The target is the large ribosomal subunit protein bL33m from Eutheria.

Target sequence: MFLSAVFFAKSKSKNILVRMVSEAGTGFCFNTKRNRLREKLTLLHYDPVVKQRVLFVEKKKIRSL

Starting binder sequence: HDEDEDEDEDEEEYEEQLAGYSAAERREYRRINREARVVFQFILSLLSSRERRLFLSVLRRAPRRFDGLLAAYRRSKSALIRSLRALLRANQ

Predicted starting complex, target first:
């Protein structure tokens, strides 16, 4: 029914899934959620290749959430 | 449908890159990141834009410096703030 489809409308476009890449140069990555209106992320995160926390920088939007 | 992926992902990181690691390594990975994320964000909330850039440059060069800040936070927020200010002062 048309009205039922309206009730299912999502308001989730405010968040995006982004790819964080290790600055240690190991190729290790993880994905995380952020608000699409915020600046690109820089996070401190564990890189298991070098076995220590390093900075990760956002490189790519994967998709909207 | 309305509550599916967003509710599952509200406060959790996506752990997609650990497939080749042992259970012990995955456990260590999760433990290390859980508290560190909170402390890192708390630190950024205390700093001006110039101070954030300096802090990040220090961590880029010497990421192990964060271990000392985390240890201070475990004692108190005041201990963290003192350690953070000392770190920034030493690296100006």

All structures and binding effects here are computed predictions, not measurements.

## Design 1

Binder Arg60 becomes Lys, Asp67 becomes Tyr and Leu70 becomes Met. Arg60 forms a salt bridge with target Glu23 and rests against Leu55, Asp67 pairs with target Arg53, and Leu70 grazes that arginine. Against the starting binder, the first reference, predicted binding is far weaker. No reliable pose emerges. Shortening one charged side chain and neutralizing another may disturb both salt bridges.

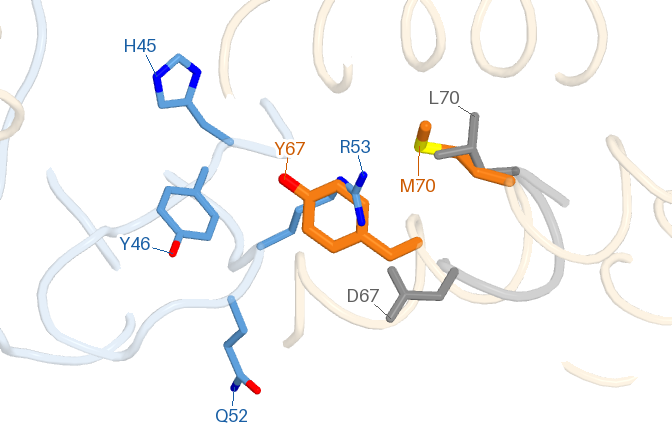
Asp67 to Tyr and Leu70 to Met, overlaid on the reference pose near target Tyr46 and Arg53, with old side chains gray, new ones orange and target residues blue. These views use one predicted model apiece and draw its polar contacts as dashes; the text follows the consensus of the predictions, so the two can differ.

## Design 2

The binder takes Asp4 to Gly, Tyr21 to Arg, Leu56 to Ala and Arg60 to Glu. Asp4 has no lasting partner, while the others meet target Pro48, Thr42 and Glu23, respectively. With these substitutions, the complex is predicted to form much less readily. Its geometry is uncertain, but Glu60 could repel target Glu23.

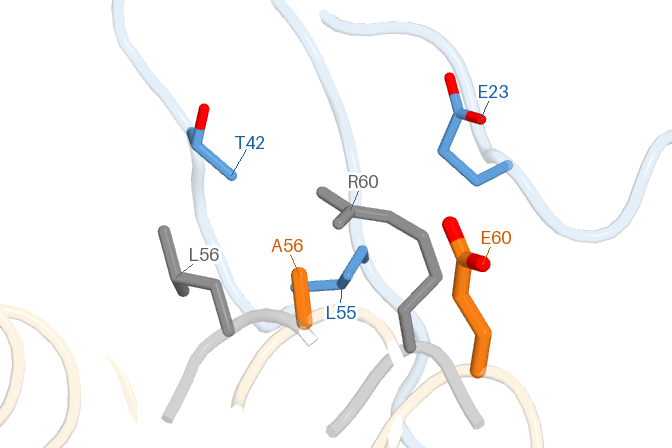
Arg60 to Glu and Leu56 to Ala, with target Glu23, Thr42 and Leu55.

## Design 3

Binder Gln17, lying against target Phe28 and Cys29, becomes Glu, and Tyr21, against target Pro48, becomes Leu. Ser83 to Leu and Arg85 to Tyr alter positions off the interface. Predicted binding goes down. The pose moves and none of the new residues holds a contact, suggesting that the binder's loop loses some of its hold.

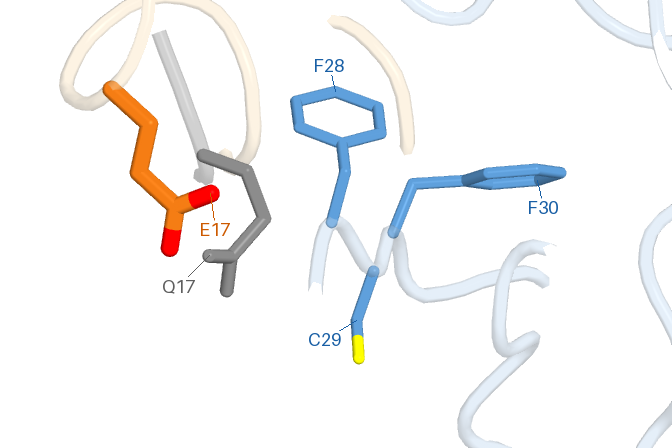
Gln17 to Glu, with target Phe28, Cys29 and Phe30.

## Design 4

The binder substitutions are Glu16 to Asp, Tyr21 to Ser, Leu59 to Ile and Arg60 to Met. Glu16 hydrogen-bonds to target Asn31, Tyr21 covers Pro48, and Leu59 and Arg60 touch Leu55, with Arg60 also pairing with Glu23. The binder ends up binding far worse in the prediction. With no dependable pose, the missing charge at 60 and ring at 21 are only possible causes.

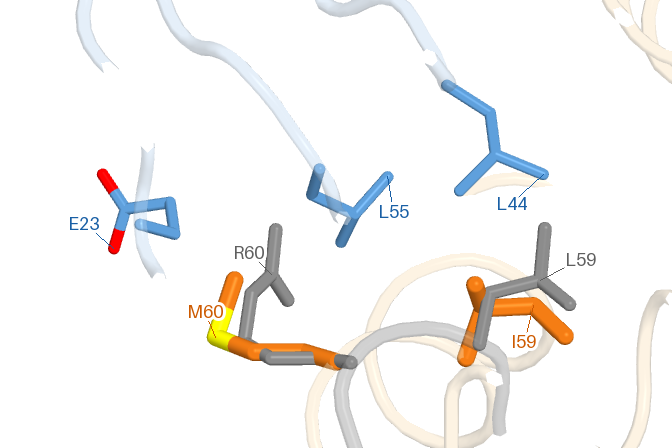
Arg60 to Met and Leu59 to Ile, with target Glu23, Leu44 and Leu55.

## Design 5

Binder Glu9 becomes Val, Glu25 Met, Tyr29 Phe and Asp67 Glu. Glu9 brushes target Lys33 and Leu65, Glu25 has no regular partner, and Asp67 pairs with Arg53. Tyr29 nestles among target Phe28, His45, Tyr46 and Pro48, hydrogen-bonding to His45. Relative to the reference, computed binding is much weaker. The pose is unresolved, although removing the hydroxyl of Tyr29 could cost a useful hydrogen bond.

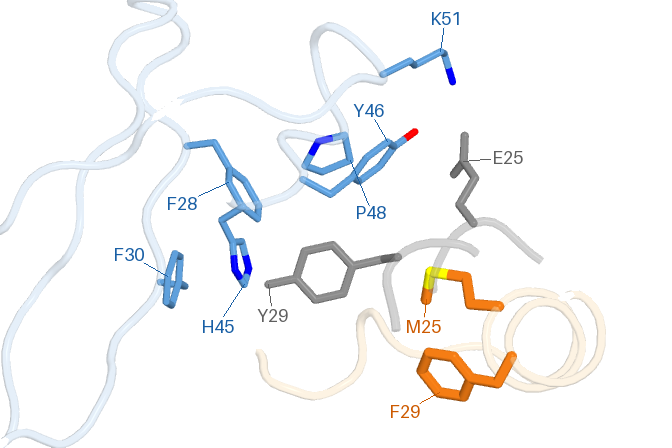
Tyr29 to Phe and Glu25 to Met, overlaid on the reference pose near target Phe28, His45, Tyr46 and Pro48.

## Design 6

Binder Glu13, skimming target Phe30, Asn31 and His45, becomes Gln, and Arg60, the partner of target Glu23, becomes Met. If the binder takes both, the complex is expected to form less readily. Gln13 makes no stable contact. Met60 still touches target Glu23 and Leu55 but cannot form the salt bridge, suggesting that packing does not replace the charge.

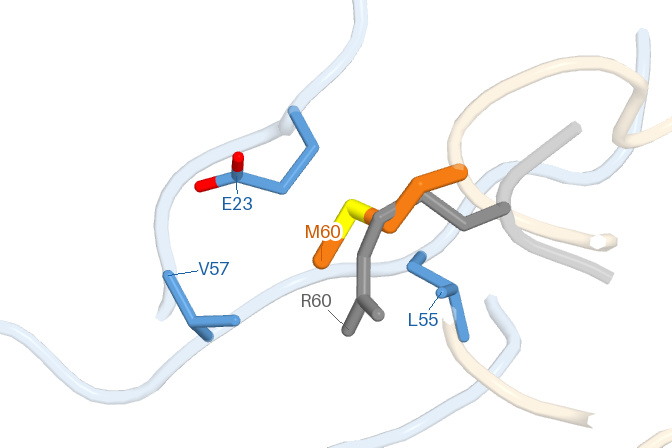
Arg60 to Met, with target Glu23, Leu55 and Val57.

## Design 7

The binder receives Glu13 to Arg, Glu25 to Lys and Asp67 to Val. Glu13 lies lightly on target Phe30, Asn31 and His45, Glu25 is unpaired, and Asp67 bridges to Arg53. Modelled binding drops sharply. No trustworthy pose results. Removing acids and adding bases plausibly suits this lysine- and arginine-rich target poorly.

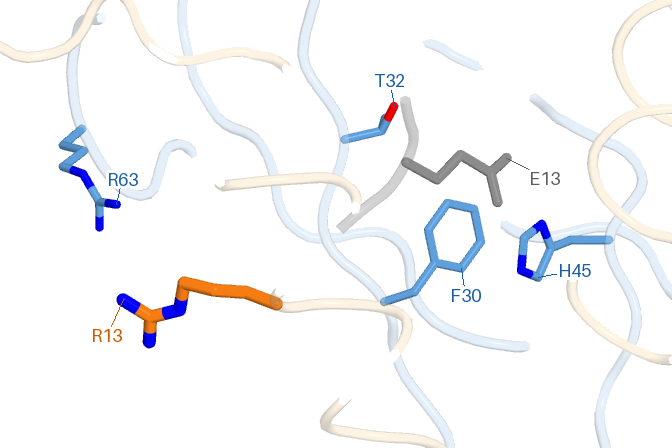
Glu13 to Arg, overlaid on the reference pose near target Phe30, Thr32, His45 and Arg63.

## Design 8

Binder Tyr21, against target Pro48, becomes Phe, and binder Leu46, with no steady partner, becomes Val. The binder is predicted to bind about as well as before, and the reference stays. Phe21 keeps the proline contact, so the ring seems sufficient in this setting, and Val46 remains unengaged.

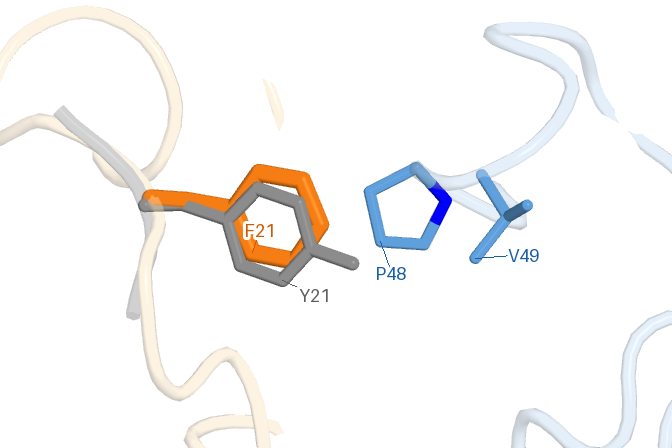
Tyr21 to Phe, with target Pro48 and Val49.

## Design 9

Binder Ile32 becomes Gln, Ala36 becomes Asp and Asp67 becomes Pro. All border target Arg53: Ile32 and Ala36 pack against it, and Asp67 forms the salt bridge. Ile32 also touches target Tyr46. Compared with the reference, predicted binding is stronger, and this design replaces it.

Asp36, in the first helix, now bridges to target Arg53, while Gln32 and Pro67 only graze it. The arginine may be better served from position 36, though no design isolates that substitution.

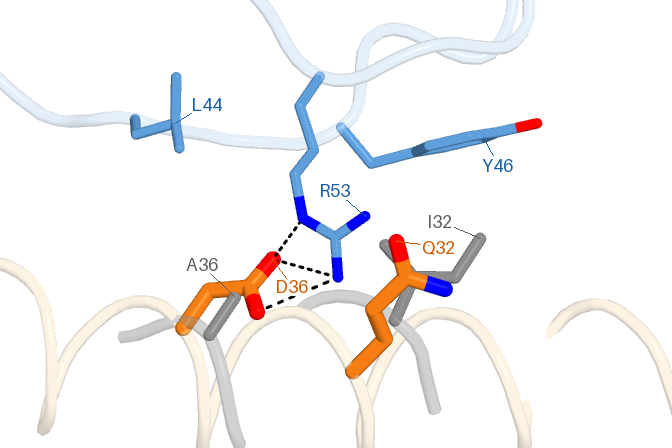
Ile32 to Gln and Ala36 to Asp, with target Leu44, Tyr46 and Arg53.

## Design 10

The binder takes Glu9 to Gly, Glu13 to Gln, Leu46 to Arg and Arg64 to Ala. In the new reference, Glu9 touches target Lys33, Glu13 hydrogen-bonds to Asn31, Arg64 brushes Gln52 and Leu46 has no partner. The complex is predicted to form more readily, so all four are carried forward.

Gln13 lies against target Asn31, binder Gln17 regains contact with target Cys29, and the other new residues contribute little directly. These contacts do not clearly explain the gain. Gln13 also appears in design 6, which points toward Met60 as the liability there.

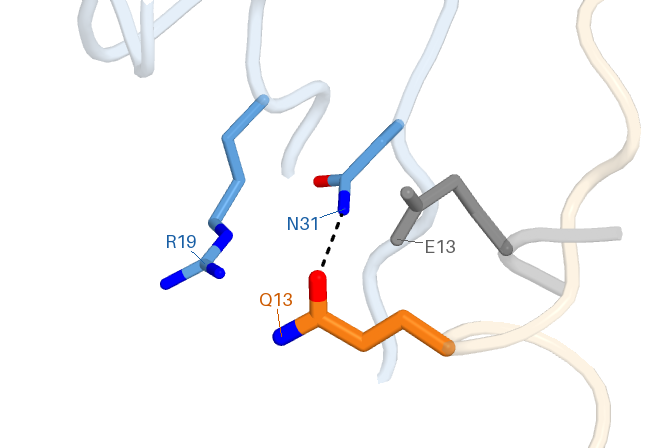
Glu13 to Gln, with the previous binder overlaid on the new pose near target Arg19 and Asn31.

## Design 11

Binder Glu11 becomes Arg, Tyr29 Arg and Arg37 Met. Glu11 skims target Phe30 through Thr32, Tyr29 touches Phe28 and Tyr46 and hydrogen-bonds to His45, and Arg37 bonds to Thr32 and touches Leu43. Predicted binding falls steeply. In a shifted pose, Arg11 meets target Phe30, Met37 meets His45 and Arg29 retains only Tyr46. Losing the tyrosine's fit among these rings is a plausible cause.

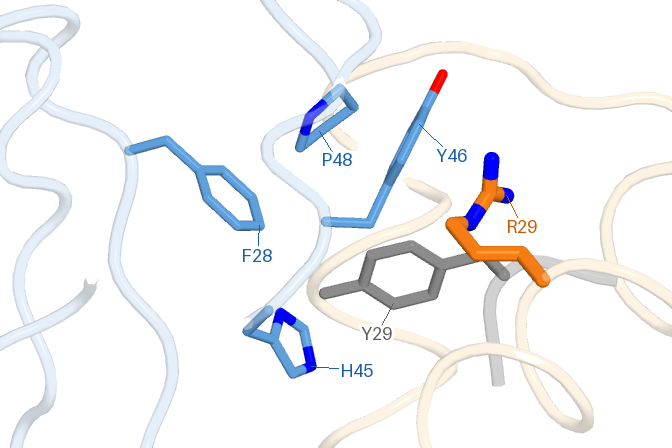
Tyr29 to Arg, with target Phe28, His45, Tyr46 and Pro48.

## Design 12

The binder substitutions are Tyr21 to Phe, Asp36 to Glu and Leu56 to Ile. Tyr21 now also hydrogen-bonds to the backbone of target Pro48, Asp36 pairs with Arg53, and Leu56 touches Thr42 and Leu55. The binder comes out binding worse in the prediction. Phe21 loses the hydrogen bond and Ile56 loses target Leu55. Glu36 keeps the salt bridge, but its extra length may contribute to the accompanying shift in pose.

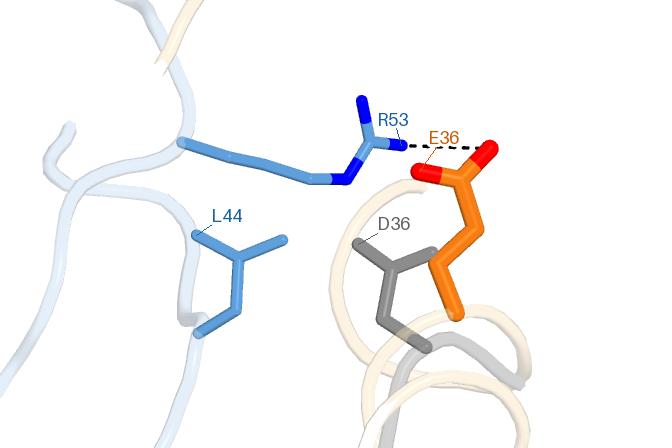
Asp36 to Glu, with target Leu44 and Arg53.

## Design 13

Binder Leu56, against target Thr42 and Leu55, becomes Lys, and Pro67, at the edge of target Arg53, returns to Asp. Against the reference, computed binding is stronger, and both substitutions are kept.

Lys56 still touches target Thr42, and Asp67 restores its salt bridge, so Arg53 has acidic partners at both 36 and 67. Binder Leu59 and Pro63 regain target Leu55 and Val54, and Gln41 bonds to the Thr42 backbone. The added charge pairing is a likely contributor, though inseparable from Lys56.

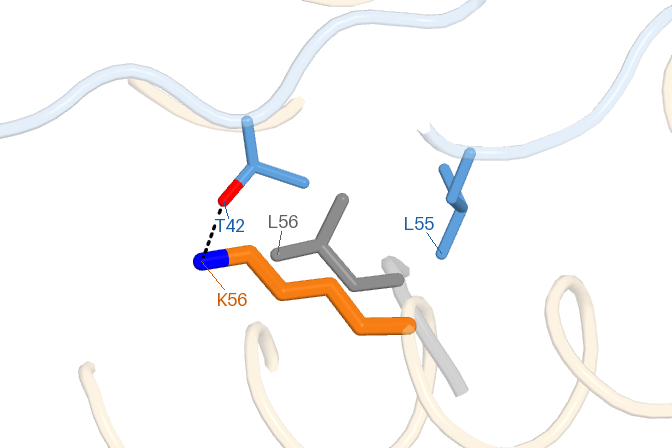
Leu56 to Lys, with target Thr42 and Leu55.

## Design 14

The binder takes Glu5 to Tyr, Asn33 to Val, Gln41 to His and Lys56 to Val. Glu5 pairs with target Lys10, Asn33 hydrogen-bonds to His45 and the Tyr46 backbone, and Gln41 and Lys56 meet Thr42. The complex is expected to form far less readily. The pose shifts, and although Val33 and Val56 still touch the target, the salt bridge and hydrogen bonds are gone. This target strand probably needs polar partners as well as packing.

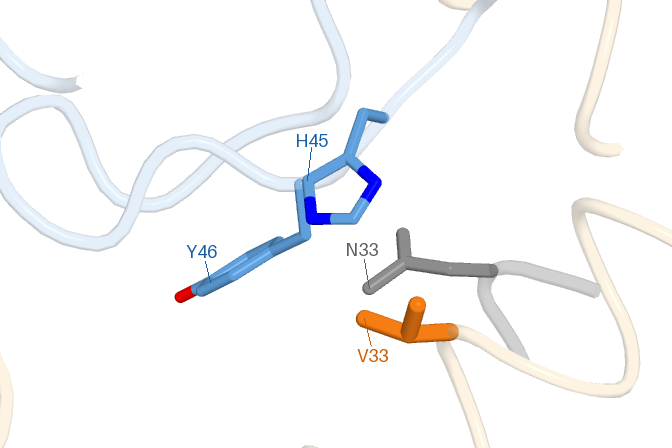
Asn33 to Val, with target His45 and Tyr46.

## Design 15

Binder Gln13, whose backbone now hydrogen-bonds to that of target Asn31, becomes Ala, and noncontacting Leu70 becomes Val. Predicted binding declines. The pose moves, Ala13 disengages and binder Gln17 loses its bond to the target Cys29 backbone. Alanine has the same backbone groups, so glutamine may help indirectly by positioning the loop.

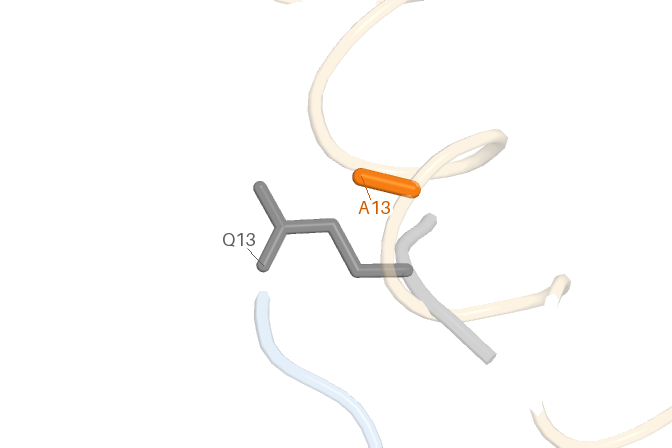
Gln13 to Ala, with the reference overlaid on the new pose.

## Design 16

Binder Gln13 again becomes Ala, alongside Arg65 to Tyr and Phe66 to Ala. Gln13 pairs with target Asn31, Arg65 has no stable contact, and Phe66 rests on target Leu44. The binder is modelled as binding much worse. The pose shifts and position 13 detaches again. Ala66 still reaches target Leu44, but losing the large hydrophobic ring may explain the steeper drop than in design 15.

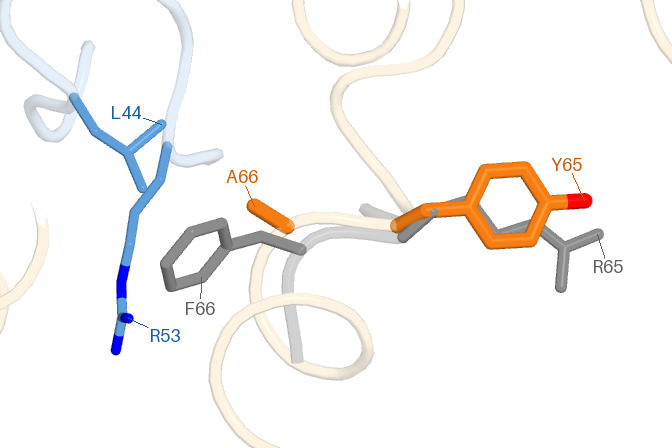
Phe66 to Ala and Arg65 to Tyr, with target Leu44 and Arg53.

## Design 17

Binder Glu12, against target Phe30, becomes Tyr, and Gln41, which touches target Leu43 and bonds to the Thr42 backbone, becomes Met. Relative to the reference, predicted binding is weaker. In a shifted pose, Tyr12 touches target Leu17 and pairs backbones with Asn31. Met41 only grazes Leu43, and binder Asn33 loses its bond to target His45, losses that seem to outweigh the new loop contacts.

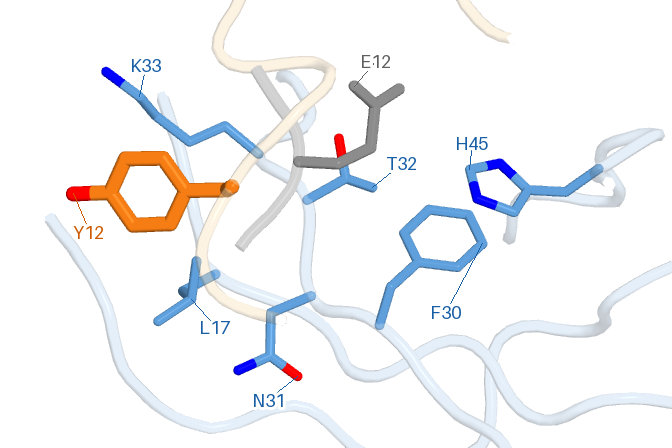
Glu12 to Tyr, with target Leu17, Phe30, Asn31 and His45.

## What the predictions favor

Design 13 is the best overall, with a confidently modelled interface and far stronger predicted binding than the start. It carries Glu9 to Gly, Glu13 to Gln, Ile32 to Gln, Ala36 to Asp, Leu46 to Arg, Leu56 to Lys and Arg64 to Ala.

Final sequence: HDEDEDEDGDEEQYEEQLAGYSAAERREYRRQNREDRVVFQFILSRLSSRERRLFKSVLRRAPARFDGLLAAYRRSKSALIRSLRALLRANQ

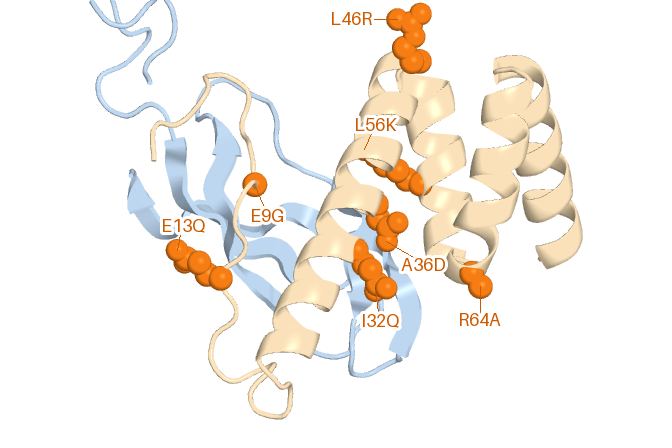
The final complex, with the target pale blue, the binder pale orange and side chains that differ from the start as orange spheres.

The predictions favor complementary charges: binder Asp36 and Asp67 at target Arg53, Arg60 at target Glu23, and loop glutamates 5 and 15 at target Lys10 and Arg19. Along the target strand from Thr42 to Tyr46, they favor hydrogen-bonding side chains at binder Tyr29, Asn33 and Gln41. Binder Phe40, Leu59, Pro63 and Phe66 supply hydrophobic cover for target Leu43, Leu44, Val54 and Leu55. In the binder's loop, Gln13, Tyr14 and Gln17 follow the target strand from Phe28 to Asn31.

Since substitutions come in groups, individual preferences remain inferences. The predictions argue against replacing Arg60 or Tyr29, shrinking Gln13 or Phe66 to alanine, and trading the amides of Asn33 and Gln41 for nonpolar side chains.